User: The target is PTS sugar transporter subunit IIB from Treponema phagedenis, and the binder is an antibody Fv.

Target sequence: MKILIVCGSGLGSSFMMEMNVKNILEAEGISGIEVDHTDLSSAKGMQADLYIGTRDITNQFTDFPGEILSLSNMIDKDYIKTELLKKLKEMNVI

Starting design: VH: QVQLVQSGAEVKKPGASVKVSCKASGYTIRNALIHWVRQAPGQGLEWIGEFDPSKDERNYNEKFKSKATMTVDTSTNTAYMELSSLRSEDTAVYYCASLVIDSSGDPYEYWGQGTLVTVSS VL: DIQMTQSPSSLSASVGDRVTITCSASSSVGVLYWYQQKPGKAPKLLIYDASYLMSGVPSRFSGSGSGTDYTFTISSLQPEDIATYYCQQESNYTYTFGQGTKVEIK

Modelled complex:
């Protein structure tokens, strides 16, 4: 399974969000998930099971072949954890 | 102990190249996001670029795209920045900085001590 | 490209004073950082994403703002806060520093 982080700001914020997602998965004992990041234009040519971004980015996801998670906050680890785990449960991954 | 140690000061003539090193201790540099920043004498900070070694992703300030090249040698845990076609206006202190996320998800940013590059004829 | 303008360029204040620095962008920015640079030293990141204090940074430092207008505040200036302060924006895979604000003690 693959999660793709789609960010338009830069590598600093992308790095932070990718690492927060990876750390949440590790802390919850969830294995077998690849996490990577890309910009919006490149994301159209990539396959992923789950695309994560802010609403201003994910609102542009009209034709992607996977699940979408829109986050309103890239810093709040508890919020990110809650939304990520909820989405993975909805997808029957956990 | 986490530390970034940069190579020593350099004096170069216009048209030459210089390669500044930035050696990390206490963490694996491949797992960090690296920034390069310069500061001309008496001036403010100027961002040069960022490099994510694990993704092989680089973004440069447009001003530096044809001048700067960022690399990492994972076997020596060292980041490098090479500057080509040096001019007198490239005289500055060059800093490397490293954004690291620990196992708890907490971010830390470490800076090297700076490397003075002087370009004079 | 986005231009970042800090105000004021320099200031002088007494120990215990409230100090406010502003940073204005030519267009909306994605992420805003605040840095402190003491004389002869490398910069230090104080604030991430406008208002998030980095670990170990004293609570007298704070930040606020969004879009194009950002504010950095020292609630009670201390002698060790003598430094130049820089804002930095992150947008469209590009970073830009403001010109800096030099803070001195009267």
């Amino acid at each position: 399974m693959k999660i793709l982080i789609v960010c338009g700001s830069g590598l600093g914020s992308s790095f932070m969000m990718e690492m927060n997602v990876k750390n949440i998965l590790e802390a919850e004992g969830i294995s077998g998930i690849e996490v990577d990041h890309t910009d919006l234009s490149s994301a159209k040519g990539m396959q992923a099971d789950l695309y994560i971004g802010t609403r201003d980015i994910t609102n542009q996801f009209t034709d992607f072949p996977g699940e979408i998670l829109s986050l309103s906050n890239m810093i709040d680890k508890d919020y990110i954890k809650t939304e990520l785990l909820k989405k993975l449960k909805e997808m029957n991954v956990i | 102990q986490v530390q970034l140690v940069q190579s020593g000061a350099e004096v170069k003539k216009p048209g030459a190249s210089v390669k500044v090193s930035c050696k990390a201790s206490g963490y694996t540099i491949r797992n960090a996001l690296i920034h390069w920043v310069r500061q001309a004498p008496g001036q403010g900070l100027e961002w040069i670029g960022e490099f994510d070694p694990s993704k092989d992703e680089r973004n440069y300030n447009e001003k530096f795209k044809s001048k700067a090249t960022m690399t990492v040698d994972t076997s020596t845990n060292t980041a490098y920045m090479e500057l080509s076609s040096l001019r007198s206006e490239d005289t500055a202190v060059y800093y490397c900085a490293s954004l690291v996320i620990d196992s708890s998800g907490d971010p830390y940013e470490y800076w090297g001590q700076g490397t003075l590059v002087t370009v004079s004829s | 490209d986005i231009q970042m303008t800090q105000s004021p360029s320099s200031l002088s204040a007494s120990v215990g004073d409230r100090v406010t620095i502003t940073c204005s962008a030519s267009s909306s920015v994605g992420v805003l950082y605040w840095y402190q640079q003491k004389p002869g030293k490398a910069p230090k990141l104080l604030i991430y994403d406008a208002s998030y204090l980095m670990s170990g940074v004293p609570s007298r430092f704070s930040g606020s703002g969004s879009g194009t207008d950002y504010t950095f505040t020292i609630s009670s200036l201390q002698p060790e806060d003598i430094a130049t302060y820089y804002c930095q924006q992150e947008s469209n895979y590009t970073y830009t520093f403001g010109q800096g604000t030099k803070v001195e003690i009267k």

Where is the site?

Expert: It centres on the target's C7–G10 loop and the helix from L11 to N23, flanked by D36, H37, I75 and K77. All structures and binding outcomes here are computed, not measured. Numbering is sequential along each chain; binder residues are marked heavy or light, and the rest are the target's. Each step is compared with the reference, the best design so far.

User: Heavy L33 rests against L11 and F15. Does heavy L33S enhance binding?

Expert: No, predicted binding falls sharply. No reliable pose emerges, but serine probably leaves those hydrophobic side chains uncovered.

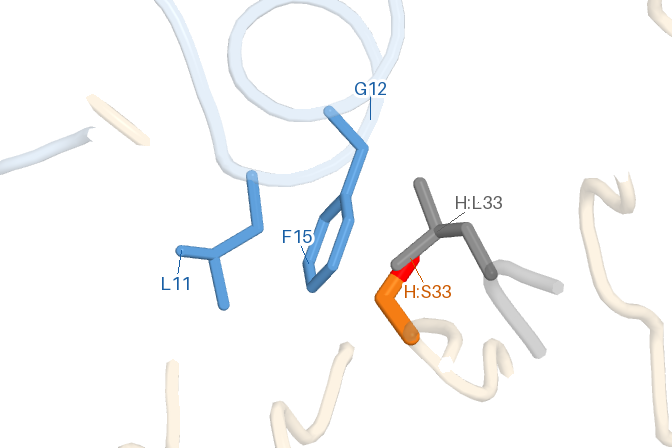
Heavy L33S near target L11, G12 and F15, with the old side chain gray, the new one orange and target residues blue. Only one of the repeated predictions is pictured each time, with dashes for its possible hydrogen bonds; the discussion ignores those that don't recur across predictions.

User: Heavy D52 only grazes L11, F15 and H37. Would dropping heavy D52S mean missing a better binder?

Expert: No, it is predicted to bind about the same, so the reference stays. Serine makes no lasting contact, and the aspartate apparently contributes little.

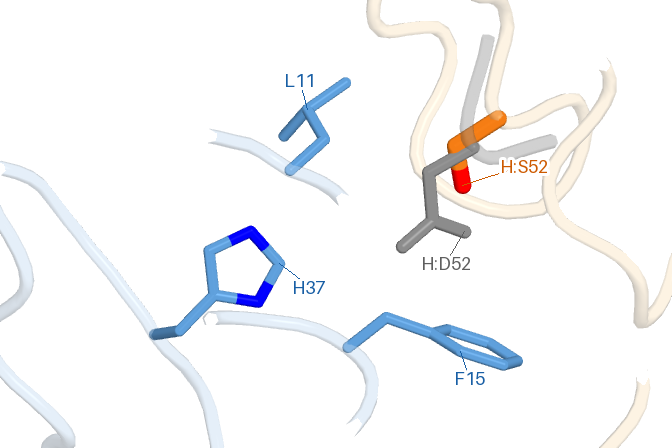
Heavy D52S near target L11, F15 and H37.

User: Light V31 brushes S9 and S13. Judge light V31K: does binding drop?

Expert: No, predicted binding climbs, and this becomes the reference. Lysine lies against S13, and heavy E50 gains a hydrogen bond to the G12 backbone. The longer side chain may reach this polar edge better.

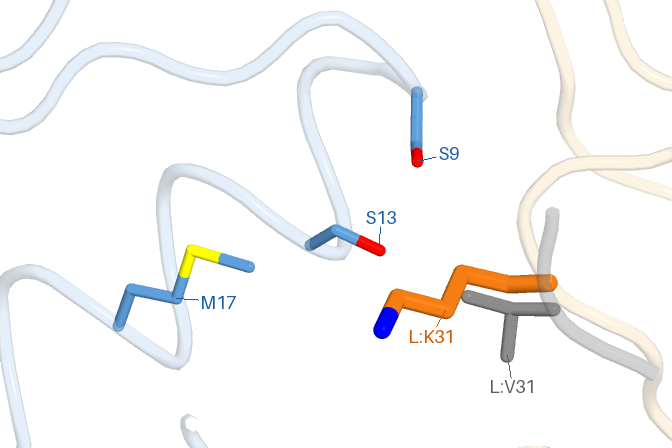
Light V31K near target S9, S13 and M17.

User: Back to the leucine against L11 and F15: does heavy L33E do anything to binding at all?

Expert: Yes, it greatly weakens predicted binding, leaving no trustworthy pose. Burying a charge against hydrophobic residues is probably costly.

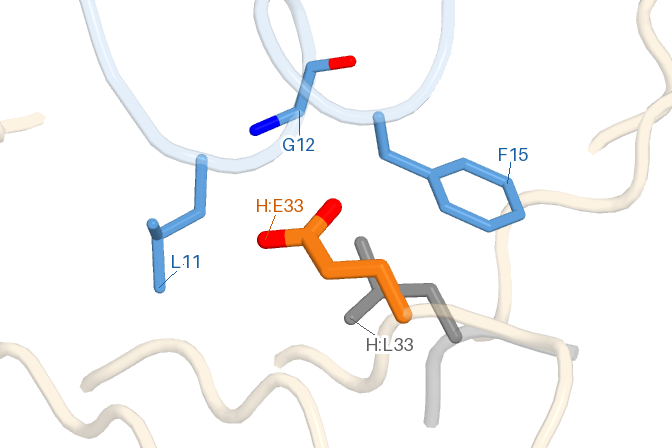
Heavy L33E near target L11, G12 and F15.

User: Light Y48, in the framework, contacts M16 and I75. Does light Y48V enhance binding?

Expert: No, it reduces predicted binding. Valine touches both residues and light Y33 now meets M16, but hydrogen bonds to G10, G12 and N73 disappear elsewhere. The bulkier ring may keep the interface seated.

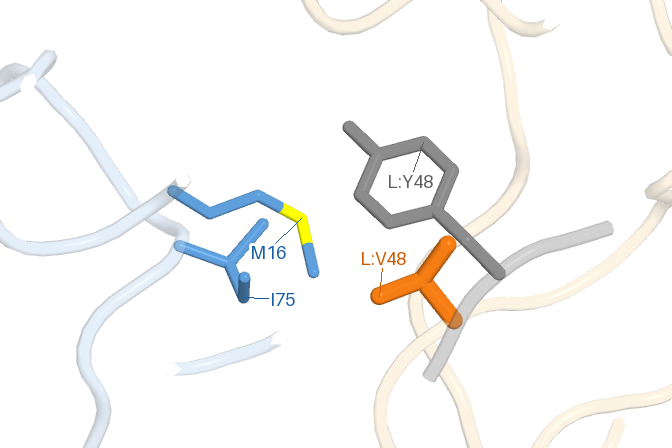
Light Y48V near target M16 and I75.

User: Light Y93 covers G8 through L11 and D39, and hydrogen-bonds to C7, S9 and S14. I'm tempted to drop light Y93S. Would I miss a better binder?

Expert: No, drop it; computed binding declines. Of those contacts, only the backbone bond to S9 survives. Serine seems too short to span the loop.

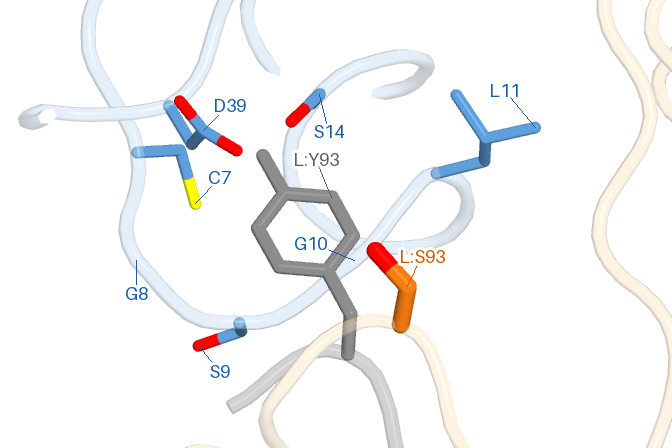
Light Y93S near target C7 through L11, S14 and D39.

User: Judge heavy H in place of the leucine contacting L11 and F15, heavy L33H: does binding drop?

Expert: Yes, it drops in the prediction. Histidine keeps both contacts and hydrogen-bonds to the G12 backbone, while light E90 loses its bond there. It fares better than serine or glutamate, but this patch appears to prefer a nonpolar partner.

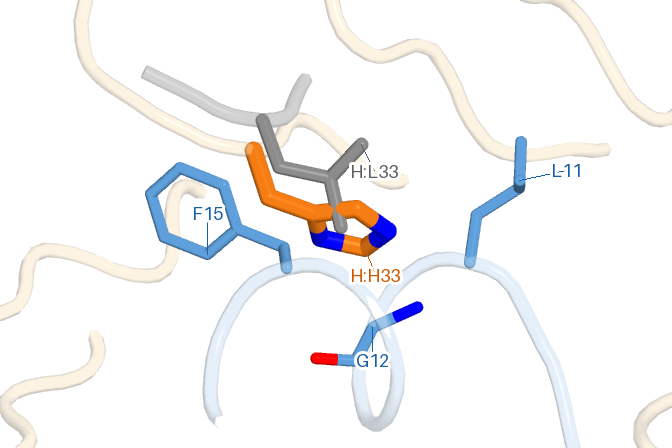
Heavy L33H near target L11, G12 and F15.

User: Heavy P107, in CDR-H3, scarcely reaches M16. Does heavy P107W affect binding at all?

Expert: Yes, it strengthens predicted binding and is carried forward. Tryptophan spreads over F15, M16, M19 and N20, hydrogen-bonding to N20. Heavy L99 and heavy I101 give up some packing, but the broad ring's coverage of the helix likely outweighs that.

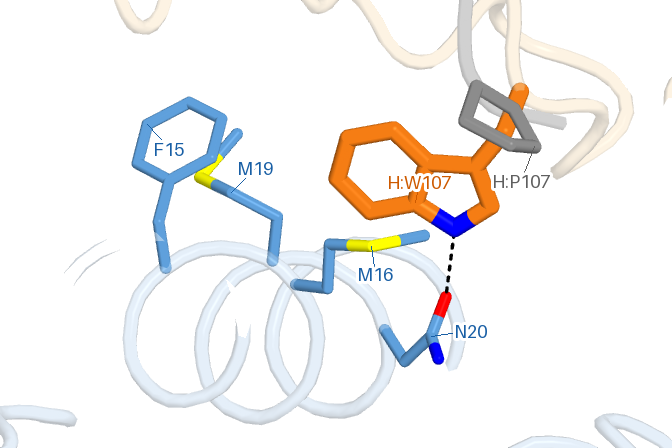
Heavy P107W near target F15, M16, M19 and N20.

User: Heavy L99 now leans on M16. Does heavy L99W enhance binding?

Expert: No, modelled binding is reduced. Tryptophan touches G12 and M16, but heavy W107 loses packing against N20, and light Y93 against S9. Another large ring may crowd its neighbours.

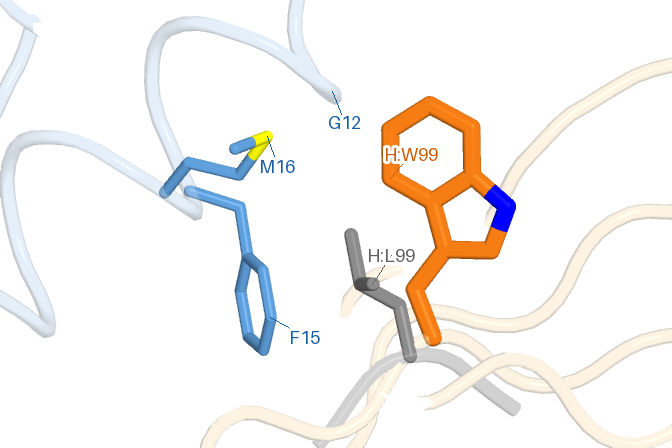
Heavy L99W near target G12, F15 and M16.

User: Heavy A32 skims F15. If I drop heavy A32W, do I miss a better binder?

Expert: No, drop it; binding is expected to decline. Tryptophan also just skims F15, so the contacts don't explain the loss.

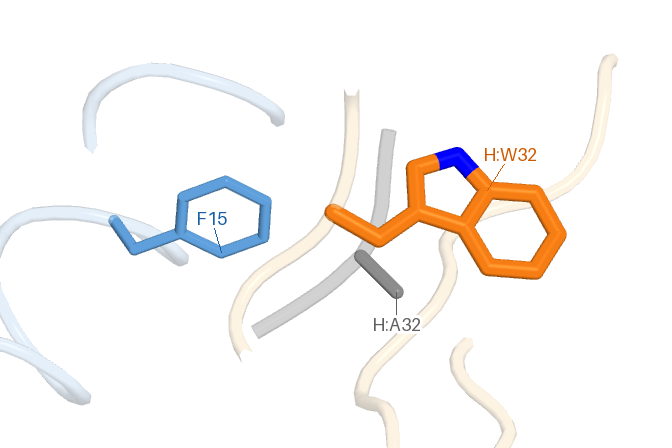
Heavy A32W near target F15.

User: Light Y33 has marginal contact with S13. Judge light Y33D: does binding drop?

Expert: Yes, computed binding drops. Aspartate has no stable target contact, while light E90 loses packing against S13, and light Y93 against S9. The tyrosine may brace nearby binder residues.

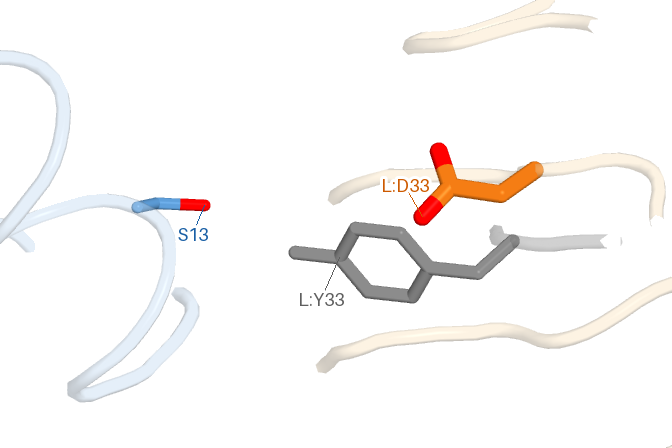
Light Y33D near target S13.

User: Heavy K55 forms salt bridges with E18 and D36, touches H37 and lies near the like-charged K22. Does heavy K55N do anything to binding?

Expert: Yes, it weakens predicted binding. Asparagine loses both bridges and only grazes H37. Pairing with the acids probably matters more than relieving repulsion from K22.

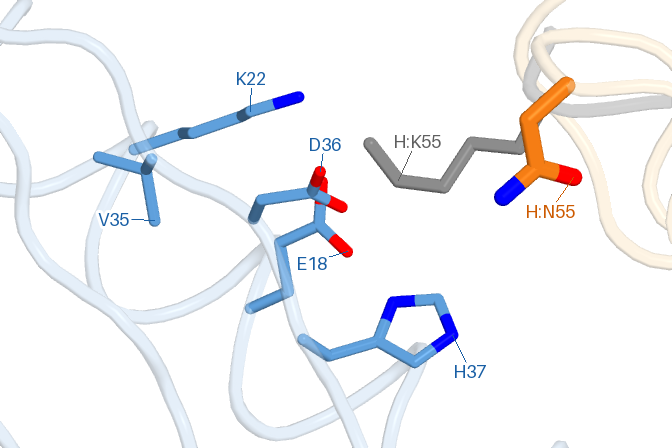
Heavy K55N near target E18, K22, D36 and H37.

User: Heavy D52 sits against F15 in the current reference. Does heavy D52W enhance binding?

Expert: Yes, it enhances predicted binding and joins the reference. Tryptophan contacts L11, S14, F15, E18 and H37, and heavy L99 regains F15. It likely fills space that aspartate and serine leave open, offsetting hydrogen bonds lost elsewhere to N23 and N73.

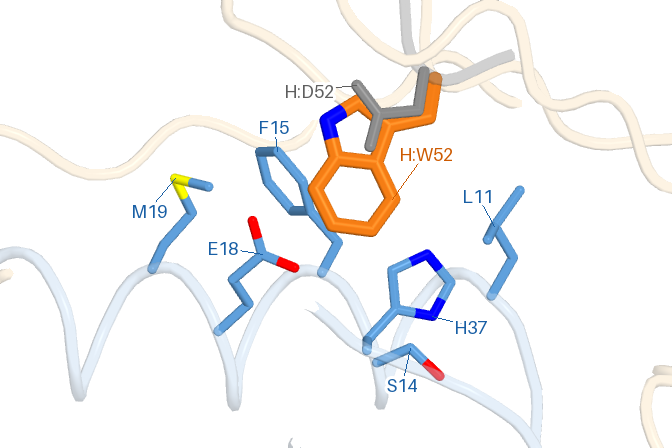
Heavy D52W near target L11, S14, F15, E18 and H37.

User: Heavy W107 covers F15, M16, M19 and N20, with a hydrogen bond to N20. Would skipping heavy W107F cost me a better binder?

Expert: No, modelled binding is about the same, so tryptophan stays. Phenylalanine covers the same residues without that bond. Contacts also shift elsewhere, but aromatic packing looks like the main contribution.

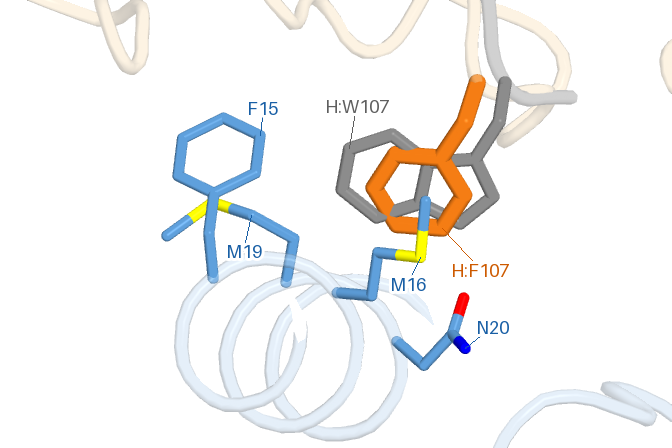
Heavy W107F near target F15, M16, M19 and N20.

User: Light G30 hardly meets S9. Judge light G30N: does binding drop?

Expert: No, predicted binding holds steady, and glycine stays. Asparagine contacts S9 and hydrogen-bonds to it, perhaps merely replacing bonds to water.

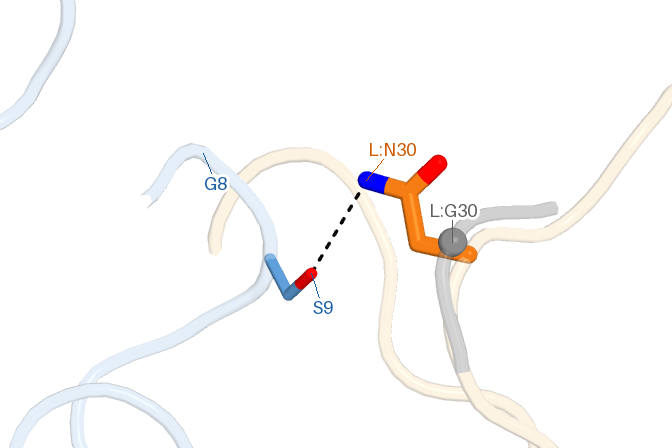
Light G30N near target G8 and S9.

User: Heavy I101 lies against M19 and N23. Does heavy I101F change binding at all?

Expert: Not really, it is predicted to be neutral and isn't kept. Phenylalanine reaches F15, M16, M19 and N20, but heavy W107 loses F15, M19 and its bond to N20. The rings seem to compete for one surface.

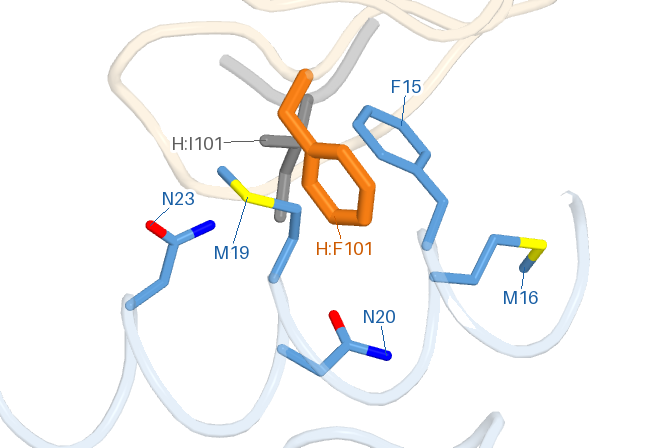
Heavy I101F near target F15, M16, M19, N20 and N23.

User: Light Y52 rests on I75. Does light Y52F enhance binding?

Expert: No, computed binding is essentially unaltered, and tyrosine stays. Phenylalanine keeps the I75 contact, suggesting the hydroxyl adds little.

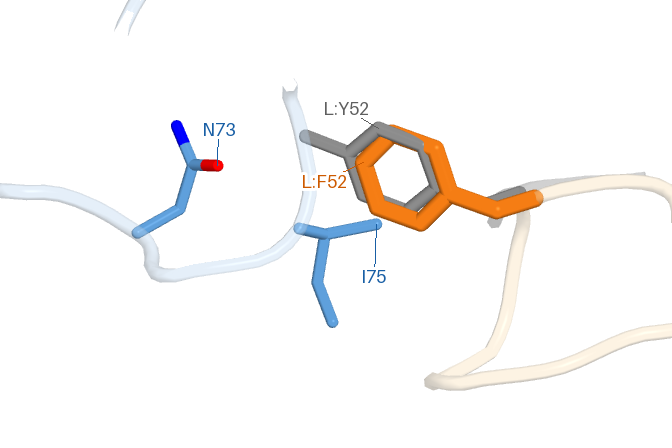
Light Y52F near target N73 and I75.

User: Light G30Y replaces the glycine that grazes S9. Would dropping this mutation mean missing a better binder?

Expert: No, drop it; predicted binding declines. Tyrosine meets S9 and hydrogen-bonds to T54, but light N92 loses its backbone bond to G8, and light Y93 loses L11 and S14. Unlike asparagine, the ring may be bulky enough to displace CDR-L3.

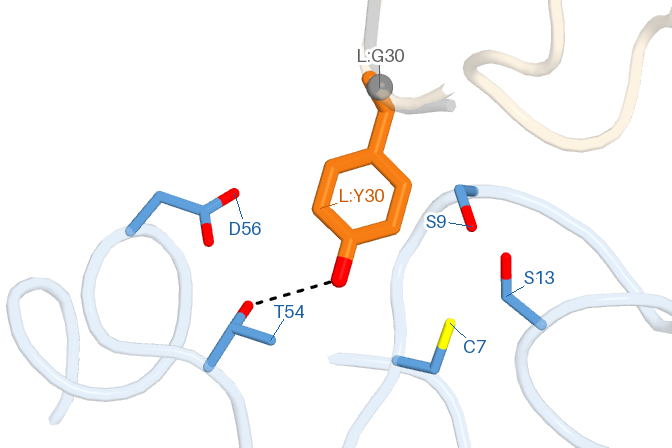
Light G30Y near target S9, S13 and T54.

User: Which design is best overall?

Expert: The one carrying light V31K + heavy P107W + heavy D52W. It is predicted to bind far better than the start, with a confidently modelled interface.

Final design: VH: QVQLVQSGAEVKKPGASVKVSCKASGYTIRNALIHWVRQAPGQGLEWIGEFWPSKDERNYNEKFKSKATMTVDTSTNTAYMELSSLRSEDTAVYYCASLVIDSSGDWYEYWGQGTLVTVSS VL: DIQMTQSPSSLSASVGDRVTITCSASSSVGKLYWYQQKPGKAPKLLIYDASYLMSGVPSRFSGSGSGTDYTFTISSLQPEDIATYYCQQESNYTYTFGQGTKVEIK

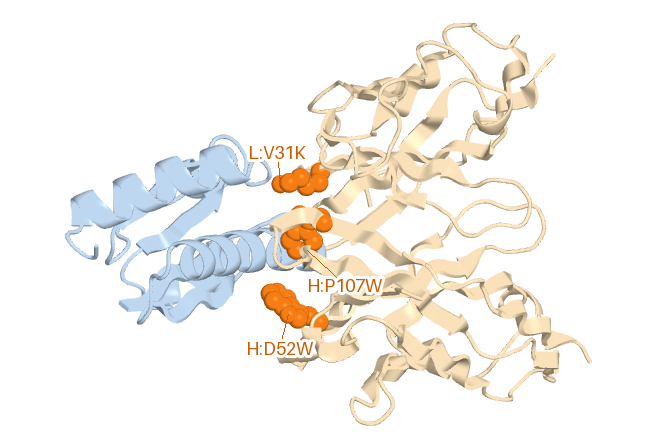
The final complex, with the target pale blue, the binder pale orange and side chains that differ from the start as orange spheres.

User: What does this target want from a binder?

Expert: The predictions favor hydrophobic coverage of the helix: leucine at heavy 33 against L11 and F15, tryptophan at heavy 52 reaching toward H37, and tryptophan or phenylalanine at heavy 107 over F15, M16 and M19. Around that core, they favor lysine at heavy 55 for E18 and D36, lysine at light 31 beside S13, and tyrosine at light 93 across the loop. Tyrosines at light 48 and light 33 are worth keeping, while light 52 accepts tyrosine or phenylalanine against I75.

They argue against polar or charged residues at heavy 33, removing the heavy 55 salt bridges, and large rings at heavy 32, heavy 99 or light 30. Extra contacts are not enough on their own, since a new side chain can cost its neighbours as much as it gains.